The target was a glutathione binding-like protein from Aeromonas, possibly a single domain of it: MITRSVHKQQAQIWFDKLDARLAEVPYIAGERFTIADILALCTIDFGKVVGLRITPEQPHLQDWHDRVSARSSAQA

The starting design was an antibody Fv, numbered here sequentially along each chain: VH: EVQLVQSGRGLVRPGGSLRLSCAASGFTFSNAHMSWVRQGPGMGLEWVSTIRAKENWTYYVDSVKGRFTISRDNSKDTLFLHMTSLRAEDTAVYYCAKLTITEDGTRTFDSWGQGTLVTVSS VL: DIVMTQSPSTLSASVGDRVTITCRASQSVYGYLAWYQQKPGKAPKLLMYKTSTLQTGVPSRFSGSGSGTEFTLTISSLQTDDFATYYCQKYFGYPYTFGPGTKVEIK

In silico complex, binder last:
Amino acid sequence: MITRSVHKQQAQIWFDKLDARLAEVPYIAGERFTIADILALCTIDFGKVVGLRITPEQPHLQDWHDRVSARSSAQA
Amino acid sequence: EVQLVQSGRGLVRPGGSLRLSCAASGFTFSNAHMSWVRQGPGMGLEWVSTIRAKENWTYYVDSVKGRFTISRDNSKDTLFLHMTSLRAEDTAVYYCAKLTITEDGTRTFDSWGQGTLVTVSS
Amino acid sequence: DIVMTQSPSTLSASVGDRVTITCRASQSVYGYLAWYQQKPGKAPKLLMYKTSTLQTGVPSRFSGSGSGTEFTLTISSLQTDDFATYYCQKYFGYPYTFGPGTKVEIK
């Protein structure tokens, strides 16, 4: 039976993998913004409901989150 | 109008410490990411450190890690750089700079202070 | 870390000349490239970002181009106000690395 603590640990591993990816490319799928970025943004933002947050050790993920979130605001 | 007014020049011996300040006005300071960028005599520009607005997370160029600490006081709209274990190669003009979100969500240094000369010499 | 280089280091030019400055990155910076102008004793001034987007108030004689690892700043007709040092800077991730600068001098 998987506990809430194990789910948070697995999600942080995924955040670390995303951070490593985003150190190499500007968007999840590469050079261009795609639906993959939208899905990742939604997943990360939902994680806030359960206290899962980007950490200071994930600077590329945080920079990406800033960029993708601002694109939505800029379209308004 | 955005203004960044920095502390006056500093002279310090190697191994010494110094704290730089940068007083901000003309924008909501607590919402802005802030940075220090330095320039050695006759040299180019080098990014030193950034402090994020909301999270207050800090980042440093490798050559200053463990020696320099960036901080902010949002109640006084002031940015700081606490420098310790200073070396001759830290001699530079230190600029504070504001990062502004561009229309594509990226950040650039669009406003700069006047610079503070720090001289590390015996 | 990404190394930034610029060429030439110094350029002598006359008013009215077309001036081109080159910036190269050791790895792709995906167009997250800014240009700054600095006059002696003054703080740098942002000219453009994202390779080619002019900052508000920058004259249209300034333009930028490039992609991946190679970028250029062009001044179509040099004016007296344009004699300065120009720095490129990548801002894709930390650190925010600057190029070594190109000094544009009066001939």

The site on the target had two parts. One ran from the helix end at L22 to E24 into a loop holding V25, P26 and E31. The other ran from the loop around T55 and P56 into a helix bearing P59, Q62, D63, D66, R67 and A70. At the start, light-chain Y30, Y32 and F92 covered the first part, while heavy-chain CDR-H2 and CDR-H3 met the second, along with light-chain Y94. All structures described here, and all gains, losses and ties, are computational estimates rather than measurements.

With heavy-chain R52Y and light-chain F92H, the complex was predicted to be far looser than with the starting design, the first running best. R52, in CDR-H2, had lain against target Q62 and formed salt bridges with D63 and D66. F92, in CDR-L3, had covered target A23 through P26. Tyrosine removed the positive charge, and histidine offered a smaller, more polar ring. The variant could not be placed reliably, so its new contacts were unknown.

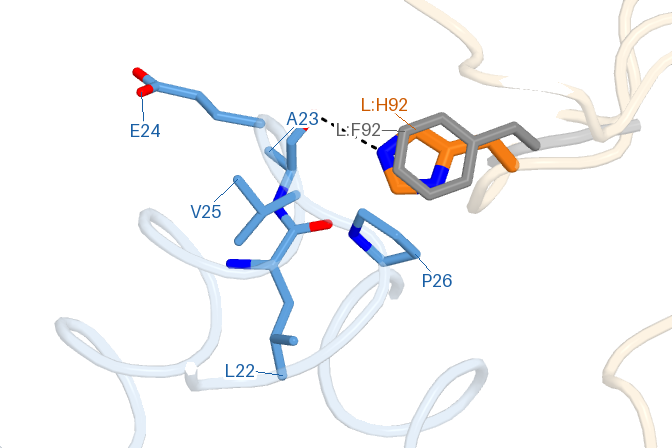
Light-chain F92H beside target L22 to P26, with the old side chain gray, the new one orange and target residues blue. Here and below, any dashes link polar atoms that lie close in one sampled model; some don't hold up in repeat predictions, and the text doesn't count them.

Judged against the running best, the variant with heavy-chain R107H and light-chain F92V had a much looser predicted hold. R107, in CDR-H3, had paired with target D66, which a mostly neutral histidine would do poorly. Valine kept position 92 nonpolar but lacked the ring's reach. No dependable pose emerged, and either mutation could have been responsible.

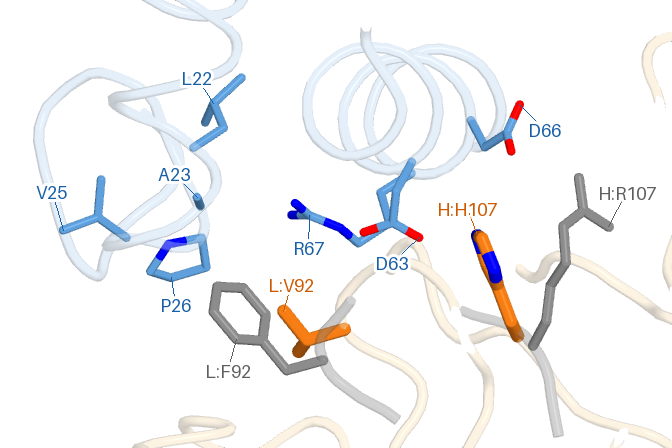
Light-chain F92V and heavy-chain R107H near target A23, V25, P26, D63, D66 and R67.

Heavy-chain G105Y with light-chain F92Y gave a large loss in predicted affinity. G105, in CDR-H3, had only grazed target D66, R67 and A70. A tyrosine there might have crowded the helix or strained the binder's loop, while the hydroxyl added at 92 might have been buried without a partner. The binding mode was too uncertain to tell.

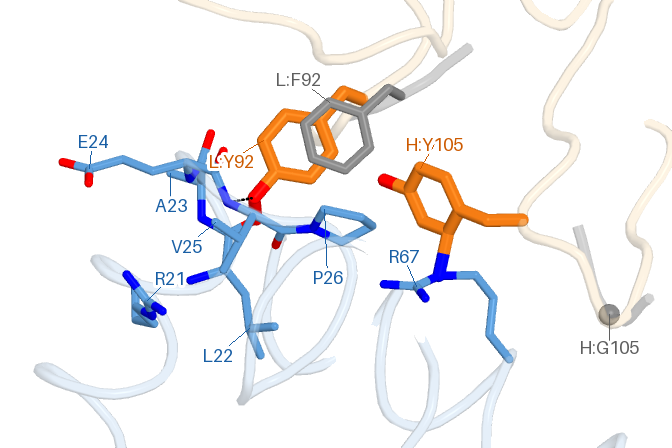
Light-chain F92Y and heavy-chain G105Y near target R21 to P26 and R67.

After heavy-chain R52Y and W57I, computed binding was, tentatively, much reduced. W57, also in CDR-H2, had spread its indole across target I54, T55, P56 and Q62, a breadth isoleucine cannot match. With R52's charge gone too, the loop plausibly lost both its grips, although there was no trustworthy pose to confirm this.

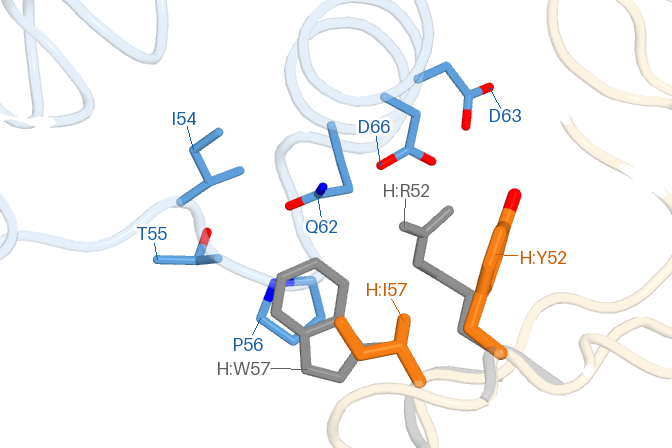
Heavy-chain W57I and R52Y, laid onto the earlier design's pose, near target I54 to P56, Q62, D63 and D66.

The variant with heavy-chain R107P and light-chain Y30F, modelled in complex, was seemingly a stronger binder. P107 gave up the salt bridge to target D66 and made no lasting contact. F30, in CDR-L1, lost the tyrosine's hydrogen bond to the backbone of target E24 but still lay against E24, V25, P26 and E31. The contacts did not explain the gain, though proline may have stiffened CDR-H3 or the plain ring may have been easier to bury. Both mutations were carried into the new running best, in which heavy-chain R52 kept its salt bridge to target D66 but not to D63.

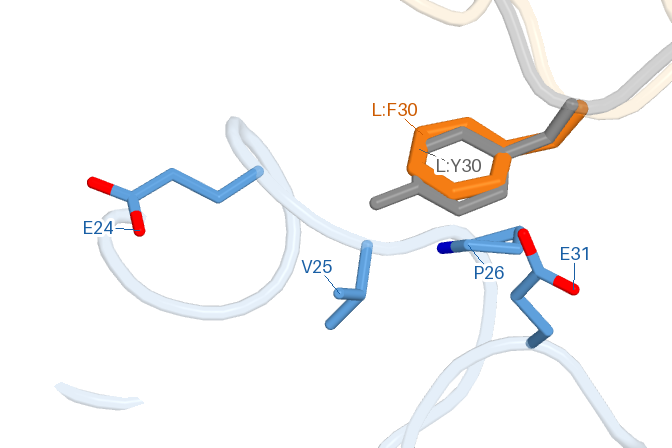
Light-chain Y30F against target E24, V25, P26 and E31.

The model suggested that heavy-chain R52E with W57T greatly hindered recognition of the target. Glutamate put a negative charge where arginine had paired with target D66, and threonine removed most of the surface that had covered I54 to P56. Repulsion and lost packing were both plausible, but the variant found no credible placement.

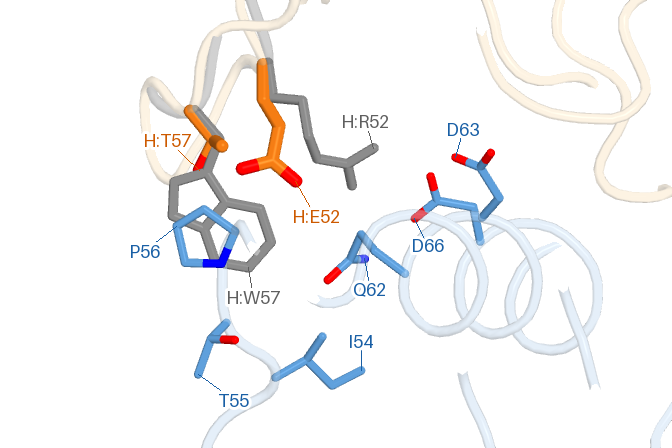
Heavy-chain W57T and R52E, laid onto the earlier design's pose, near target I54 to P56, Q62, D63 and D66.

The complex bearing heavy-chain W57L and T108R was likely looser than the running best, by the model's estimate. Leucine reached only target P56, letting go of I54, T55 and Q62, and CDR-H3 position 108 stayed out of steady contact with either side chain. Elsewhere, heavy-chain I101 met target A70, while heavy-chain P107 rested on target R67 and light-chain Y32 hydrogen-bonded to it. These additions apparently could not replace the indole.

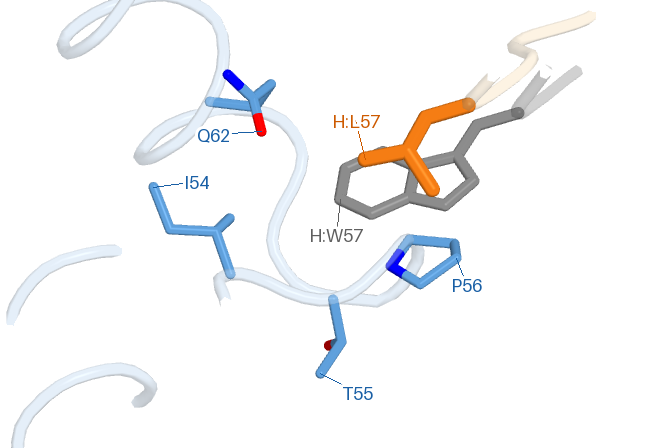
Heavy-chain W57L near target I54, T55, P56 and Q62.

Set against the running best, the variant with heavy-chain W57L and T106D had a far looser computed hold. Leucine again kept only target P56, and CDR-H3 position 106 made no regular contact before or after. Heavy-chain Y59, I101 and P107 picked up target Q62, A70 and R67, respectively. Since the previous variant shared W57L, the deeper loss pointed to the differing CDR-H3 mutations. An added acid may have been unwelcome near the target's aspartates, but no contact showed this.

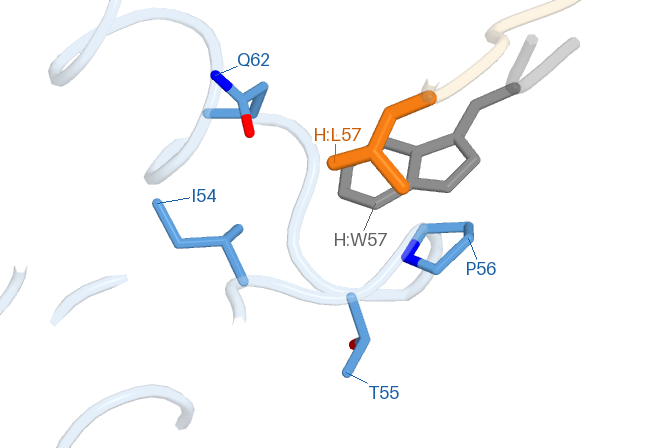
Heavy-chain W57L alongside target I54 to P56 and Q62.

Heavy-chain Y59A with light-chain Y94K brought a loss in predicted affinity. Y59, in CDR-H2, had hydrogen-bonded to the backbone of target P56 and leaned on target P59, and alanine did neither. K94, in CDR-L3, kept the tyrosine's contact with P59 and added a salt bridge to target D63. However, heavy-chain W57 slipped off target I54, and light-chain F30 off E24. The new charge pair seemingly did not repay what was given up.

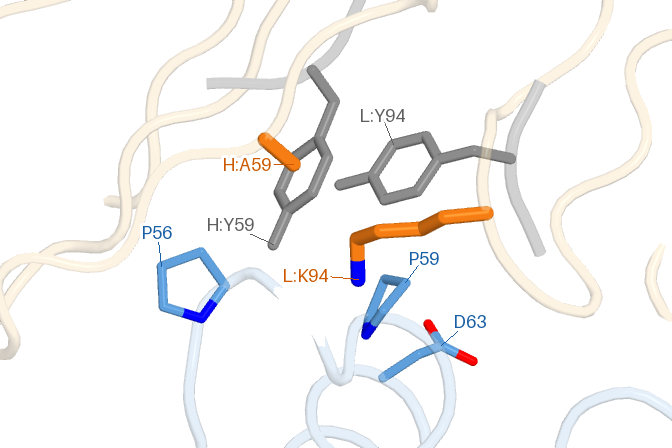
Light-chain Y94K and heavy-chain Y59A near target P56, P59 and D63.

Modelled binding after heavy-chain E55S and light-chain F92Q was tentatively reduced. E55, in CDR-H2, had merely brushed target Q62, and serine lost that touch. Q92 held only target P26 out of the stretch from A23, and light-chain F30 and Y32 lost their packing on target E24 and R67. Heavy-chain I101 gained target A70, and heavy-chain E103 and D104 hydrogen-bonded through their backbones to target S72 and R71. The likelier cause of the loss was swapping a broad nonpolar ring for a flexible amide.

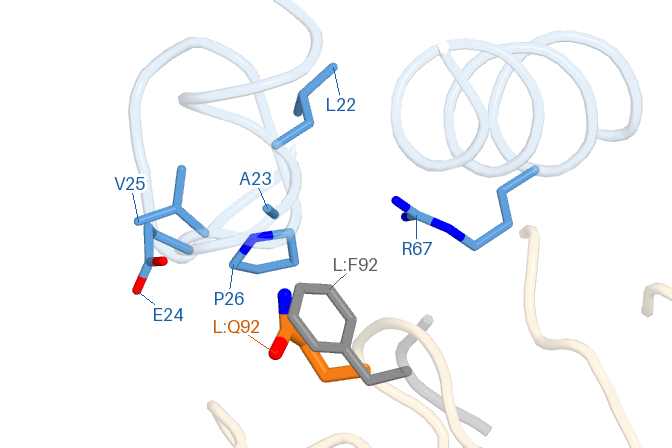
Light-chain F92Q near target L22 to P26 and R67.

Carrying heavy-chain R52Q and E103R, the modelled variant was seemingly a weaker binder. Q52 still lay on target Q62 but met D66 with a neutral hydrogen bond instead of a salt bridge. Position 103, in CDR-H3, went from skimming target A70 and R71 to resting on A74. Heavy-chain I101 and P107 gained target A70 and R67, and light-chain Y96 hydrogen-bonded to D63, while heavy-chain W57 lost I54. The result suggested that the charge at 52 mattered beyond hydrogen bonding, although E103R may have contributed.

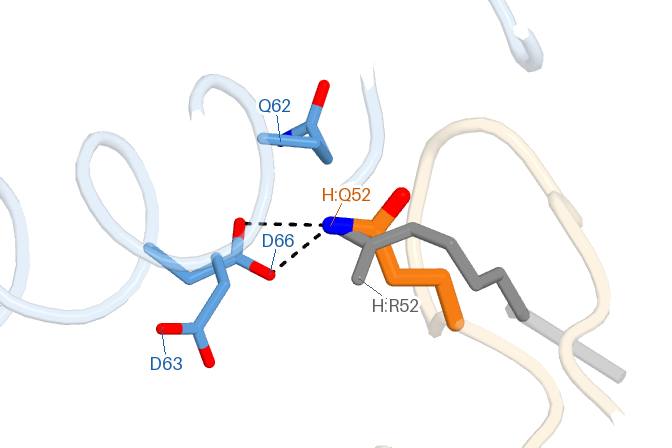
Heavy-chain R52Q facing target Q62, D63 and D66.

The model suggested that heavy-chain I101V with light-chain Y96F had little effect on recognition, and the running best stood. I101, in CDR-H3, had been in faint contact with target D66 and A70, as had Y96, in CDR-L3, with D63. Neither replacement touched the target consistently. Trimming a methyl and a hydroxyl from such marginal contacts probably cost little.

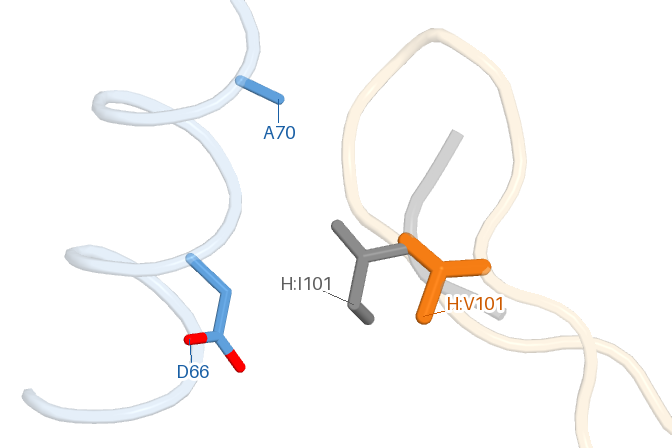
Heavy-chain I101V near target D66 and A70.

With heavy-chain R52L and light-chain F92I, the predicted complex was far looser than the running best. Leucine could not pair with target D66, and isoleucine offered a branched shape where a flat ring had covered A23 to P26. No reliable pose was found. Hydrophobicity alone did not appear to be enough for this pair of positions.

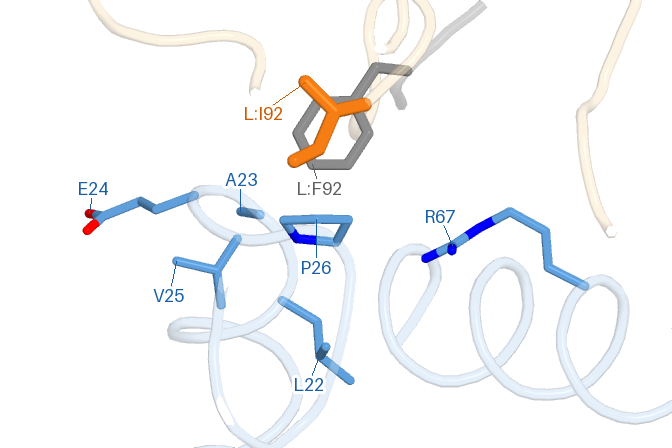
Light-chain F92I near target L22 to P26 and R67.

Judged against the running best, the variant with heavy-chain Y59K and light-chain Y96R had a far firmer predicted hold. R96 turned a glancing contact with target D63 into a salt bridge. K59 gave up the hydrogen bond to the backbone of target P56 but still lay along P59. Heavy-chain W57 moved off target I54 and T55 and onto P59, and light-chain Y32 hydrogen-bonded to target R67. Added positive charge plausibly suited the acidic helix face, though neither mutation was tested alone. Both were carried into the new running best.

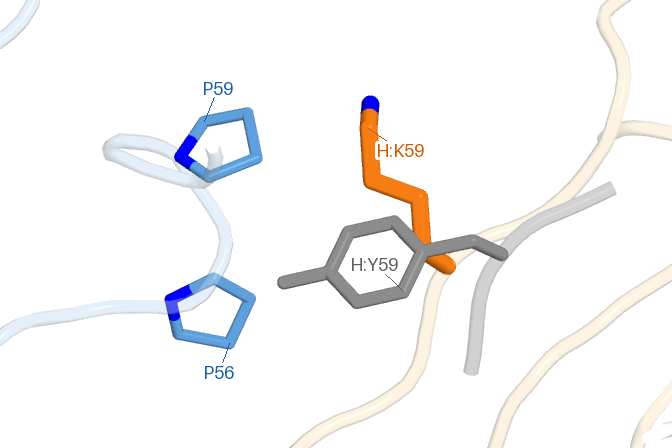
Heavy-chain Y59K beside target P56 and P59.

Heavy-chain H33N with K59Y gave a large drop in predicted affinity. Position 33, in CDR-H1, had no stable target contact either way. The restored tyrosine lay on target P59 without recovering its hydrogen bond. Heavy-chain W57 returned from target P59 to I54 and T55, and heavy-chain I101 met R67. Light-chain F30 lost target E24, and light-chain Y32 lost its hydrogen bond to R67. Because light-chain R96 remained, the drop hinted that K59 mattered in its own right, unless H33 had been supporting the neighbouring loops.

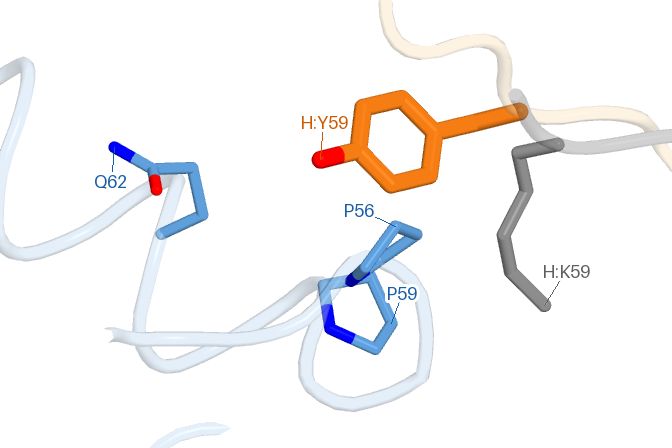
Heavy-chain K59Y near target P56, P59 and Q62.

The best design overall carried heavy-chain Y59K and R107P with light-chain Y30F and Y96R. It was predicted to bind far better than the start, with moderate confidence in the modelled interface.

Its sequence was: VH: EVQLVQSGRGLVRPGGSLRLSCAASGFTFSNAHMSWVRQGPGMGLEWVSTIRAKENWTKYVDSVKGRFTISRDNSKDTLFLHMTSLRAEDTAVYYCAKLTITEDGTPTFDSWGQGTLVTVSS VL: DIVMTQSPSTLSASVGDRVTITCRASQSVFGYLAWYQQKPGKAPKLLMYKTSTLQTGVPSRFSGSGSGTEFTLTISSLQTDDFATYYCQKYFGYPRTFGPGTKVEIK

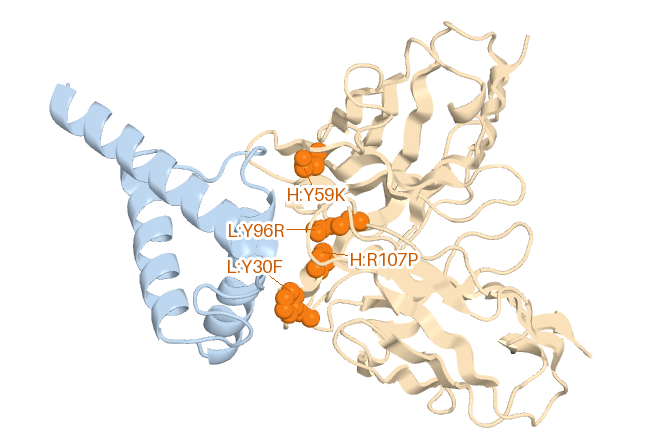
The whole final complex, with the target pale blue, the binder pale orange and the side chains that differ from the start as orange spheres.

The predictions favored positive charge facing the target's acidic helix, with heavy-chain R52 on D66 and light-chain R96 on D63. They also favored aromatic cover over the target's prolines and their neighbours. Light-chain F30, Y32 and F92 gathered around P26, with Y32 also hydrogen-bonding to R67. Heavy-chain W57 lay on P56 and P59, joined at P59 by heavy-chain K59 and light-chain Y94. Heavy-chain I101 touched D66 in the final model, but the salt bridge from heavy-chain 107 and the hydrogen bonds from light-chain Y30 and heavy-chain Y59 appeared dispensable.

The changes to avoid were removing or reversing the charge at heavy-chain 52, shrinking heavy-chain W57 and replacing light-chain F92, even with tyrosine. Every variant that did so was predicted to bind worse, though each carried a second mutation. Extra contacts around target A70 to A74 did not make up for weakening those anchors.